The starting design is an antibody Fv directed at a MoaD/ThiS family protein from Micrococcales.

Target: MAMLIRYFAAASAATGIEEETLELERELTLGQLESLLGERHPGDAGSANRSTAGSGGPSGRIGGRRALSDVLTRCSFLRNGAATTDRSTVLAPTDSIDVLPPFAGG

Starting design: VH: QVQLVQSGAEVKKPGASVKVSCKASGYTSTNVFINWVRQAPGQGLEWMGEIFIGNGDTYYDEKFQGRVTMTRDTSISTAYMELSRLRSDDTAVYYCARSSPITGIGFGYWGQGTTVTVSS VL: DIQMTQSPSFLSASVGDRVTITCRASQSVGKSFAWYQQKPEKAPKRLIYKASTLASGVPSRFSGSGSGTEFTLTISSLQPEDFATYYCQQVLHLTPTFGQGTKLEIK

The predicted pose of the binder on its target:
């Protein structure tokens, strides 16, 4: 059984991909999925490495990838197209999950 | 080679609490669950709950909600199960067992069991 | 919760017999299903996972089949060391459930 995960905006930047499938053999809560995804996408070694790769003004400091776990703290989720915020929500192994970082102005 | 080693047998009085430990070796990932399963004398296997080692999230069987607490200390690769307000029908062998959501392998590694006896 | 019902609850057989134990789930669990053997005073040992995959170190006389709601464990030629209790388990649901067990006695 496979769960489709789609990453948007900062979440896609953190993972380096727009989507992936997870071969799951059991139900998970949304909270368990967040932890699993964060461990799969730890980013580059530490945030400090970003400063060695880039310098300059705001938003122009581009270094390694952020850990997905940092991005996820501010994300919302769609479960099969429907908004879900409760971390105890039970997900089926065949669900489709969209990871949506907050909409930033500007 | 994954091995799970549990703490030794306990004798308790009704109303007390017990905390059983489960130390793992051979781990290379924290994307695993430690499950707790008990077995009363002459009875079958009863799942109590799980803890996800990655973040410490727990999920308990409804029967034990409010009496069980599962924790872990990743620095020493050890999971814990504490059961409070013990009664005589909590007398059982308590097992820890490892599982993974991704491989679907069931409970492939089990601790040796910890006997908890609750008597007045 | 998903109810797992084993049949039979007790089975007596002779060395060399072919033995079949069945397990029925109250709703589909796909192949998220395992079989365990437990000998007296020992922890359970996984025999089969994903309904039909033999676990490492398990003798080839053991086999599993099924998907969805009906599963079987077969021992093709019973040996004296196969005296044990056998449990099925679904692992799909957040609350994984075991069957009640099948005690296999050697005649």
């Amino acid at each position: 059984m496979a769960m489709l995960i789609r990453y948007f905006a900062a979440a896609s930047a953190a993972t380096g991909i727009e989507e992936e499938t997870l071969e799951l053999e059991r139900e998970l809560t949304l909270g368990q999925l967040e932890s699993l995804l964060g461990e799969r996408h730890p980013g580059d070694a530490g945030s400090a490495n970003r400063s060695t790769a880039g310098s300059g003004g705001p938003s122009g400091r581009i270094g390694g990838r952020r850990a997905l776990s940092d991005v996820l703290t501010r994300c919302s989720f769609l479960r099969n197209g429907a908004a879900t915020t409760d971390r105890s929500t039970v997900l089926a192994p065949t669900d489709s999950i969209d990871v949506l970082p907050p909409f930033a102005g500007g | 080679q994954v091995q799970l080693v549990q703490s030794g047998a306990e004798v308790k009085k009704p109303g007390a609490s017990v905390k059983v430990s489960c130390k793992a070796s051979g781990y290379t990932s924290t994307n695993v669950f430690i499950n707790w399963v008990r077995q009363a004398p002459g009875q079958g296997l009863e799942w109590m709950g799980e803890i996800f080692i990655g973040n410490g999230d727990t999920y308990y069987d409804e029967k034990f909600q409010g009496r069980v607490t599962m924790t872990r200390d990743t620095s020493i690769s050890t999971a814990y199960m504490e059961l409070s307000r013990l009664r005589s029908d909590d007398t059982a062998v308590y097992y820890c067992a490892r599982s993974s959501p991704i491989t679907g392998i069931g409970f492939g590694y089990w601790g040796q069991g910890t006997t908890v006896t609750v008597s007045s | 919760d998903i109810q797992m019902t084993q049949s039979p609850s007790f089975l007596s057989a002779s060395v060399g017999d072919r033995v079949t134990i069945t397990c029925r789930a109250s709703q589909s669990v796909g192949k998220s299903f395992a079989w365990y053997q437990q000998k007296p005073e020992k922890a359970p040992k996984r025999l089969i996972y994903k309904a039909s995959t033999l676990a490492s170190g398990v003798p080839s006389r053991f086999s599993g089949s099924g998907s969805g709601t009906e599963f079987t464990l077969t021992i093709s030629s019973l040996q004296p060391e196969d005296f044990a209790t056998y449990y099925c388990q679904q692992v799909l649901h957040l609350t994984p459930t075991f069957g009640q067990g099948t005690k296999l006695e050697i005649k």

Antibody residues carry the prefix H: (heavy) or L: (light), target residues carry none, and numbering is sequential along each chain. All structures and substitution effects come from computational prediction, not measurement.

The Fv sits across a target loop and the adjoining helix. On the loop, H:Glu50 forms a salt bridge with Arg26, while H:Pro101 and L:Leu92 make backbone hydrogen bonds with Glu25 and Glu27, respectively. H:Phe33 lies against Arg26, Leu28 and Gln32. On the helix, H:Phe52 and H:Ile102 cover Leu36, and H:Thr30 and H:Asn31 hydrogen-bond to Glu39. This design is the first baseline.

## Mutant 1

With L:Leu92→Asp, predicted binding goes down. Leucine rests on Pro93 and pairs with the Glu27 backbone, whereas aspartate keeps neither contact. Nearby light-chain hydrogen bonds to Glu25 and Glu27 also disappear, and new heavy-chain bonds do not compensate. A carboxylate probably suits the nonpolar proline ring poorly.

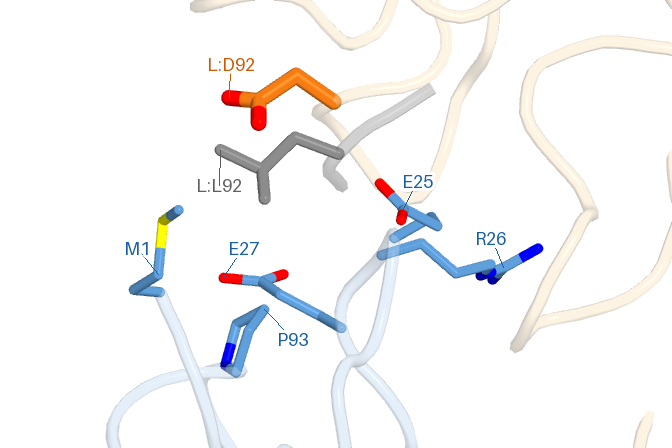
L:Leu92→Asp, with the old side chain gray, the new one orange, and target residues including Glu27 and Pro93 blue. The close-ups each come from a single predicted structure, whose polar contacts are dashed; the text goes by what most predictions agree on, which may be fewer bonds.

## Mutant 2

Should H:Glu50→Gln, H:Pro101→Asp, H:Ile102→Met and L:Leu92→Glu be adopted, the target is expected to be held far more weakly. No reliable binding mode emerges. Neutralizing the partner of Arg26 while adding acids near Glu25 and Glu27 is a plausible cause, but the effects cannot be separated.

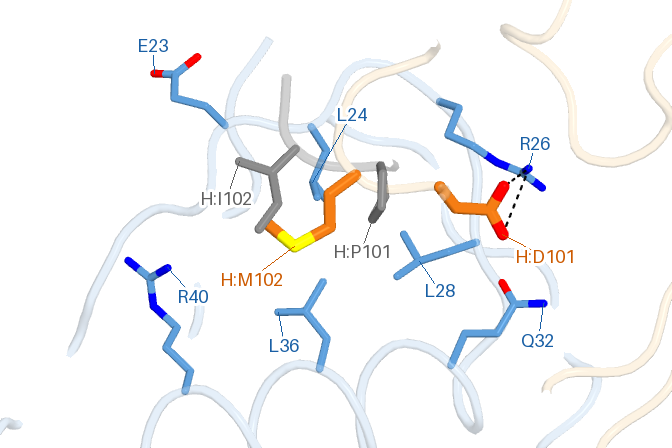
H:Ile102→Met and H:Pro101→Asp, shown with Arg26, Leu28 and Leu36.

## Mutant 3

When H:Phe33→Arg, H:Gly54→Pro, H:Pro101→Leu and L:Leu94→Asp are introduced, the modelled complex is much weaker, and its geometry is uncertain. In the baseline arrangement, the new arginine would face Arg26 and the aspartate Glu27, so repulsion may replace nonpolar packing.

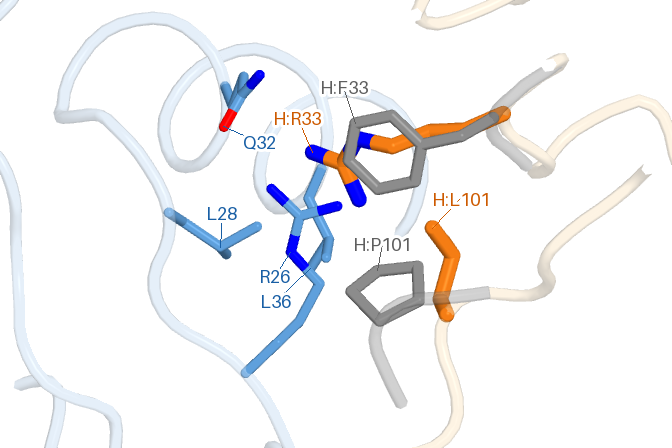
H:Pro101→Leu and H:Phe33→Arg, superposed on the baseline pose, with Arg26, Leu28, Gln32 and Leu36.

## Mutant 4

For the H:Pro101→Gly mutant, we expect binding on par with the baseline, which is retained. Glycine gives up proline's backbone bond to Glu25 and its packing against Arg26, and only grazes Leu28 and Leu36. A new salt bridge between H:Asp57 and Arg87 may offset these losses.

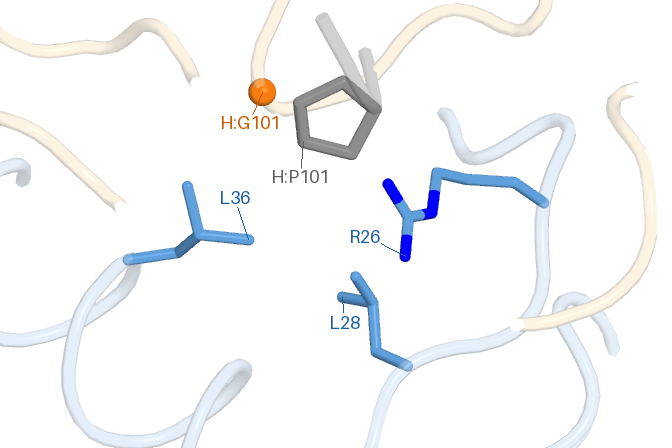
H:Pro101→Gly, shown with Arg26, Leu28 and Leu36.

## Mutant 5

With L:Leu92→His, computed binding goes down. Histidine preserves both the Glu27 backbone bond and the Pro93 packing, so the contacts do not explain the decline. Taken with the aspartate result, it suggests a preference for a nonpolar side chain here.

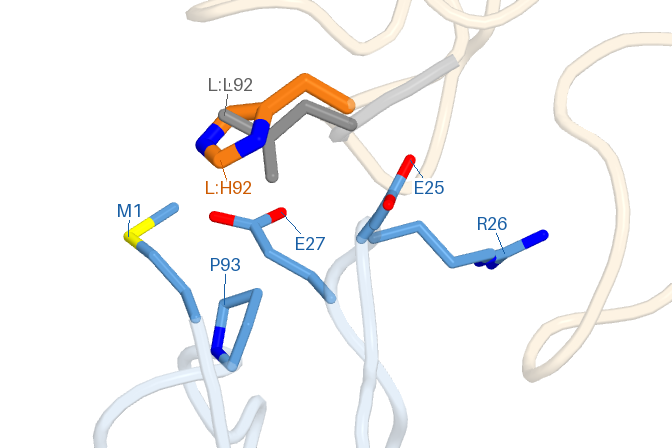
L:Leu92→His, shown with Met1, Glu27 and Pro93.

## Mutant 6

Should H:Phe52→Arg, H:Tyr59→Arg, L:Ser32→Arg and L:Leu94→Val be adopted, the target is predicted to be held more weakly. H:Arg52 gains a salt bridge with Glu39 but leaves Ser35, L:Arg32 reaches Leu24 and Pro93, and H:Arg59 remains peripheral. The shorter L:Val94 loses Thr29. Lost packing or the cost of desolvating the arginines may outweigh the gains.

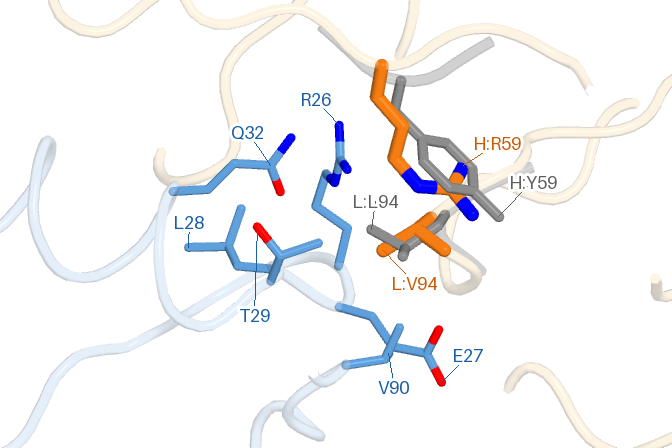
L:Leu94→Val and H:Tyr59→Arg, shown with Glu27, Thr29, Gln32 and Val90.

## Mutant 7

When H:Glu50→His, H:Phe52→Gln, H:Asp57→Tyr and L:Leu94→Trp are introduced, the predicted complex is far weaker. The Fv cannot be placed with confidence. Possible causes include removing the acid that pairs with Arg26, losing aromatic cover on Leu36, and crowding the target loop with tryptophan.

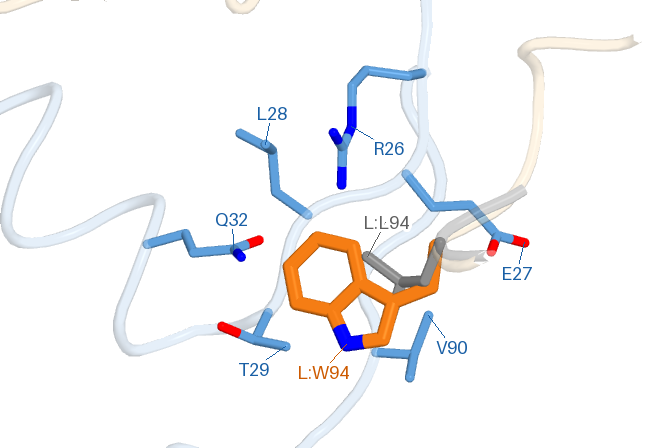
L:Leu94→Trp, superposed on the baseline pose, with Glu27, Leu28, Thr29 and Val90.

## Mutant 8

For the H:Pro101→Gln mutant, we expect weaker binding than the baseline's. Glutamine trades the Glu25 bond and Arg26 packing for contact with Leu36. Glycine loses the same interactions without a net penalty, so the cost may lie in placing a larger, polar side chain against leucine.

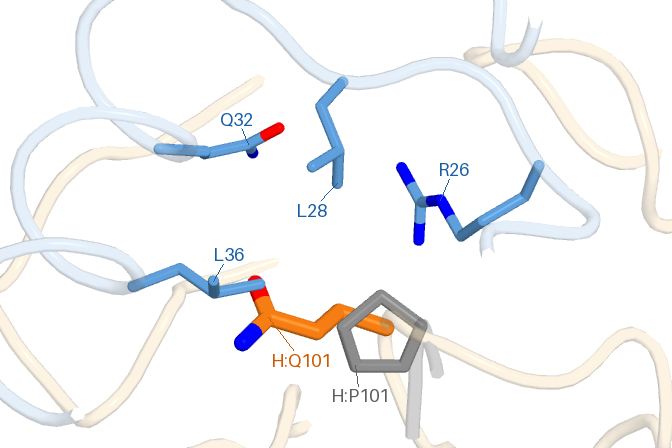
H:Pro101→Gln, shown with Arg26, Leu28, Gln32 and Leu36.

## Mutant 9

With H:Thr103→Ile, predicted binding stays put, and the baseline is unchanged. Threonine only brushes Glu25, and isoleucine finds no lasting partner, suggesting that this CDR-H3 side chain contributes little.

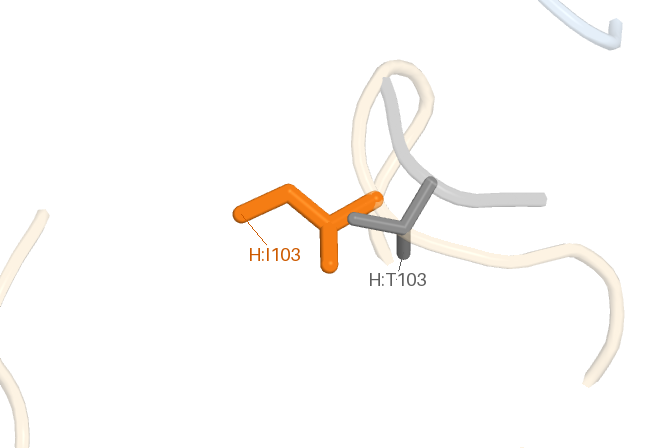
H:Thr103→Ile, with no target residue near enough to draw.

## Mutant 10

Should H:Gly104→Phe be adopted, the target is expected to be held more tightly, and this mutant becomes the baseline. The contacts do not account for the gain: glycine skims Glu25, and phenylalanine has no persistent contact in this model. Replacing a flexible glycine may restrain CDR-H3.

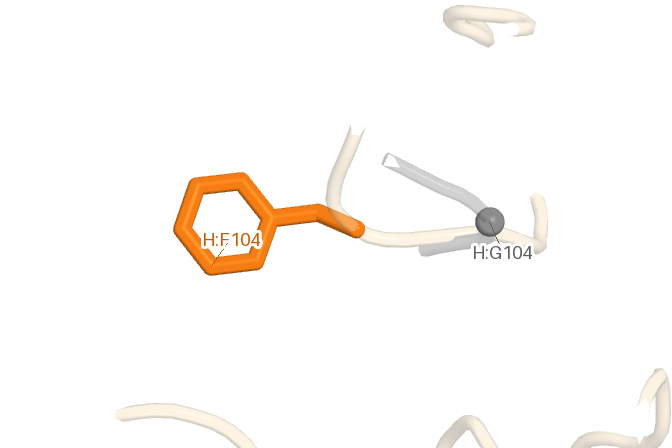
H:Gly104→Phe, with the earlier Fv superposed on the new pose and no target residue near enough to draw.

## Mutant 11

When L:Leu94→Met is introduced, the modelled complex is tighter, and the substitution is carried forward. Methionine keeps the backbone bond to Glu27 and the packing against Glu27 and Val90, but releases Leu28 and Thr29. Elsewhere, H:Phe104 settles onto Leu24 and Glu25 and H:Ser29 bonds to Glu39, while H:Glu50 loses Gln32 and H:Phe52 loses Ser35. The unbranched side chain may let the Fv seat differently.

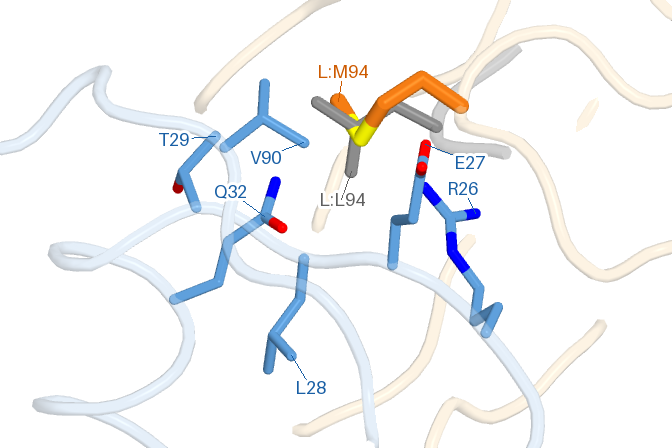
L:Leu94→Met, shown with Glu27, Leu28, Thr29 and Val90.

## Mutant 12

For the L:His93→Arg mutant, we expect binding on par with the baseline, which stands. Arginine still lies against Glu27 and adds a salt bridge to it, but the H:Ile105 backbone loses its bond to Glu25. These changes may cancel.

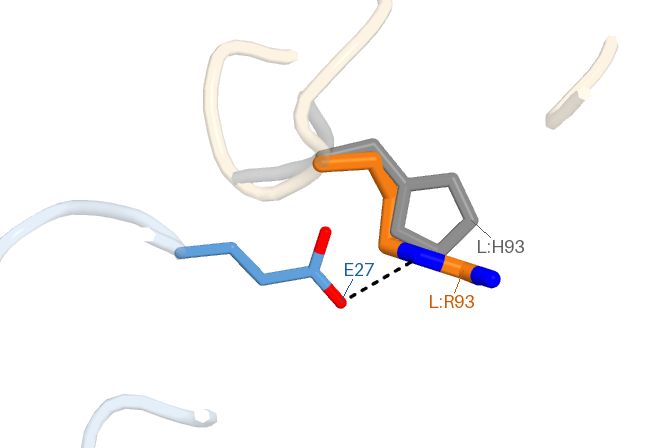
L:His93→Arg, shown with Glu27.

## Mutant 13

With H:Phe33→Glu, predicted binding drops sharply. Glutamate forms a salt bridge with Arg26 but forfeits the ring's packing against Arg26 and Gln32, and H:Phe104 leaves Glu23, Leu24 and Glu25. Because H:Glu50 already pairs with Arg26, another acid probably offers much less than an aromatic face.

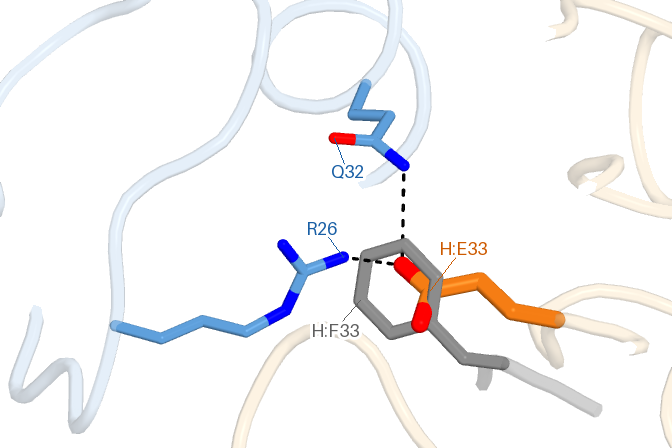
H:Phe33→Glu, shown with Arg26 and Gln32.

## Mutant 14

Should H:Phe33→Thr be adopted, the target is predicted to be held more weakly. Threonine loses Arg26 and scarcely reaches Gln32. Although some helix contacts are gained, the backbones of H:Pro101, H:Ile105 and H:Gly106 all release Glu25. The ring's bulk may help align the target loop with CDR-H3.

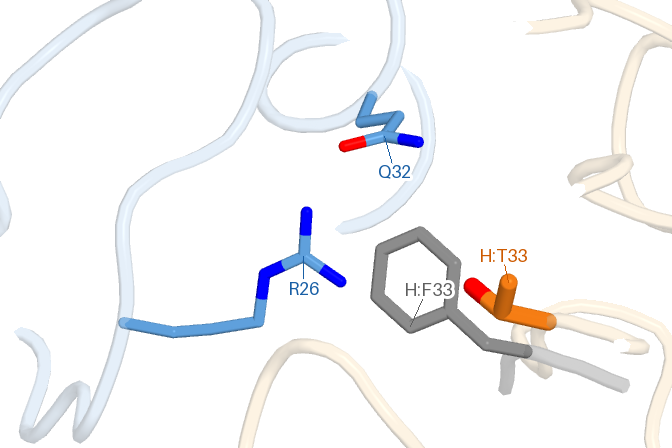
H:Phe33→Thr, shown with Arg26 and Gln32.

## Mutant 15

When H:Asn31→Gln, H:Ile105→Gln, L:His93→Arg and L:Met94→Arg are introduced, the computed complex is tighter, and all four enter the baseline. The longer H:Gln31 exchanges a hydrogen bond to Glu39 for one to the Leu36 backbone and adds packing against Ser35. H:Gln105 keeps the backbone bond to Glu25, and L:Arg93 forms a salt bridge with Glu27. L:Arg94 retains the Glu27 bond and Val90 contact, though it approaches the like-charged Arg26. Positive charge may suit this largely acidic loop, but no single substitution can be credited.

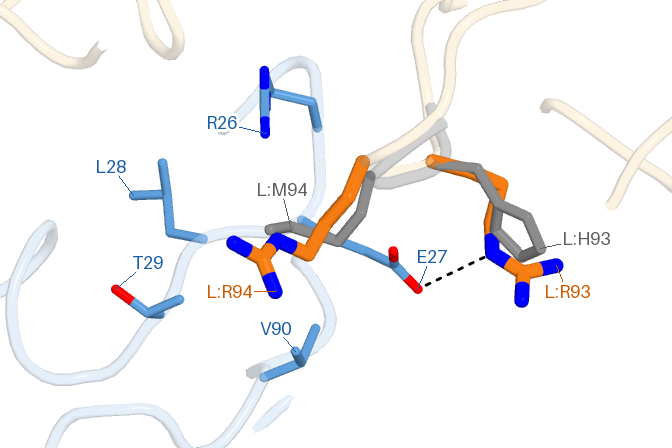
L:Met94→Arg and L:His93→Arg, shown with Arg26, Glu27 and Val90.

## Mutant 16

For the mutant combining H:Ser29→Asp, H:Asp57→Met, H:Ser100→Tyr and H:Phe104→Ile, we expect far weaker binding than the baseline's. H:Asp29 loses the hydrogen bond to Glu39, perhaps through repulsion, and H:Ile104 loses the ring's contacts with Glu23, Leu24 and Glu25. H:Tyr100 does not engage the target. New packing of H:Met57 against Thr29, Gly31 and Gln32 appears insufficient to compensate.

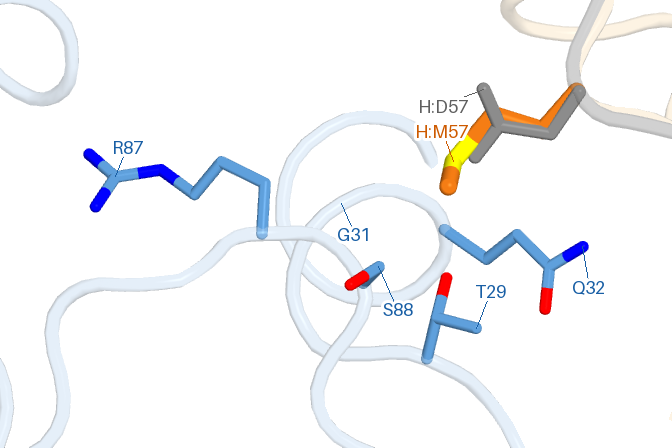
H:Asp57→Met, shown with Thr29, Gly31 and Gln32.

## Mutant 17

With L:Arg94→Leu, predicted binding goes down, so arginine stays. Leucine removes the like charge near Arg26 and rests against Glu27, yet H:Phe104 loses Glu23 and Leu24, and H:Gly106 loses its bond to Glu25. As with methionine, a long, flexible side chain here seems to favor the seating of CDR-H3.

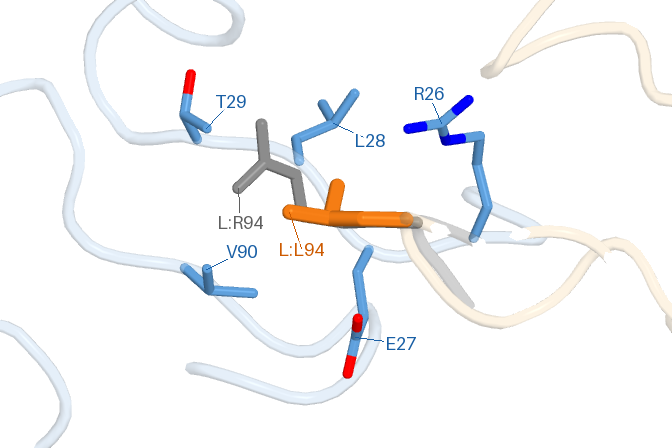
L:Arg94→Leu, shown with Arg26, Glu27 and Val90.

## Final design and target preferences

Mutant 15 is the best design, with predicted binding far stronger than that of the start. It carries H:Asn31→Gln, H:Gly104→Phe, H:Ile105→Gln, L:His93→Arg and L:Leu94→Arg.

Final design: VH: QVQLVQSGAEVKKPGASVKVSCKASGYTSTQVFINWVRQAPGQGLEWMGEIFIGNGDTYYDEKFQGRVTMTRDTSISTAYMELSRLRSDDTAVYYCARSSPITFQGFGYWGQGTTVTVSS VL: DIQMTQSPSFLSASVGDRVTITCRASQSVGKSFAWYQQKPEKAPKRLIYKASTLASGVPSRFSGSGSGTEFTLTISSLQPEDFATYYCQQVLRRTPTFGQGTKLEIK

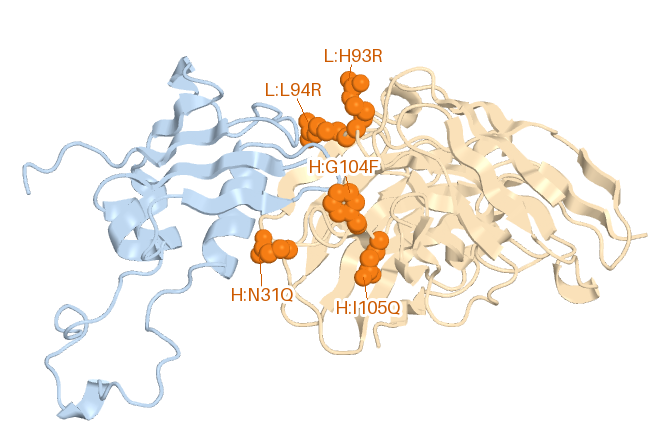
The final complex, with the target pale blue, the Fv pale orange, and side chains that differ from the start as orange spheres.

The predictions favor a binder that grips the Glu25–Glu27 loop through backbone hydrogen bonds from CDR-H3 and CDR-L3. Single substitutions support an aromatic ring at H:33, nonpolar leucine at L:92, phenylalanine over glycine at H:104, and flexible methionine or arginine over leucine at L:94. The final model also uses an acid at H:50 for Arg26, neutral hydrogen-bonding groups at H:29 and H:31 for the helix, and basic residues at L:50 and L:93 for Glu23 and Glu27, although none is shown to help on its own.

The predictions disfavor small or acidic replacements for H:Phe33, polar residues at L:92, and glutamine at H:101, where compact proline or glycine serves. They also argue against trading good packing for a salt bridge, since an added charge pair does not by itself ensure stronger predicted binding.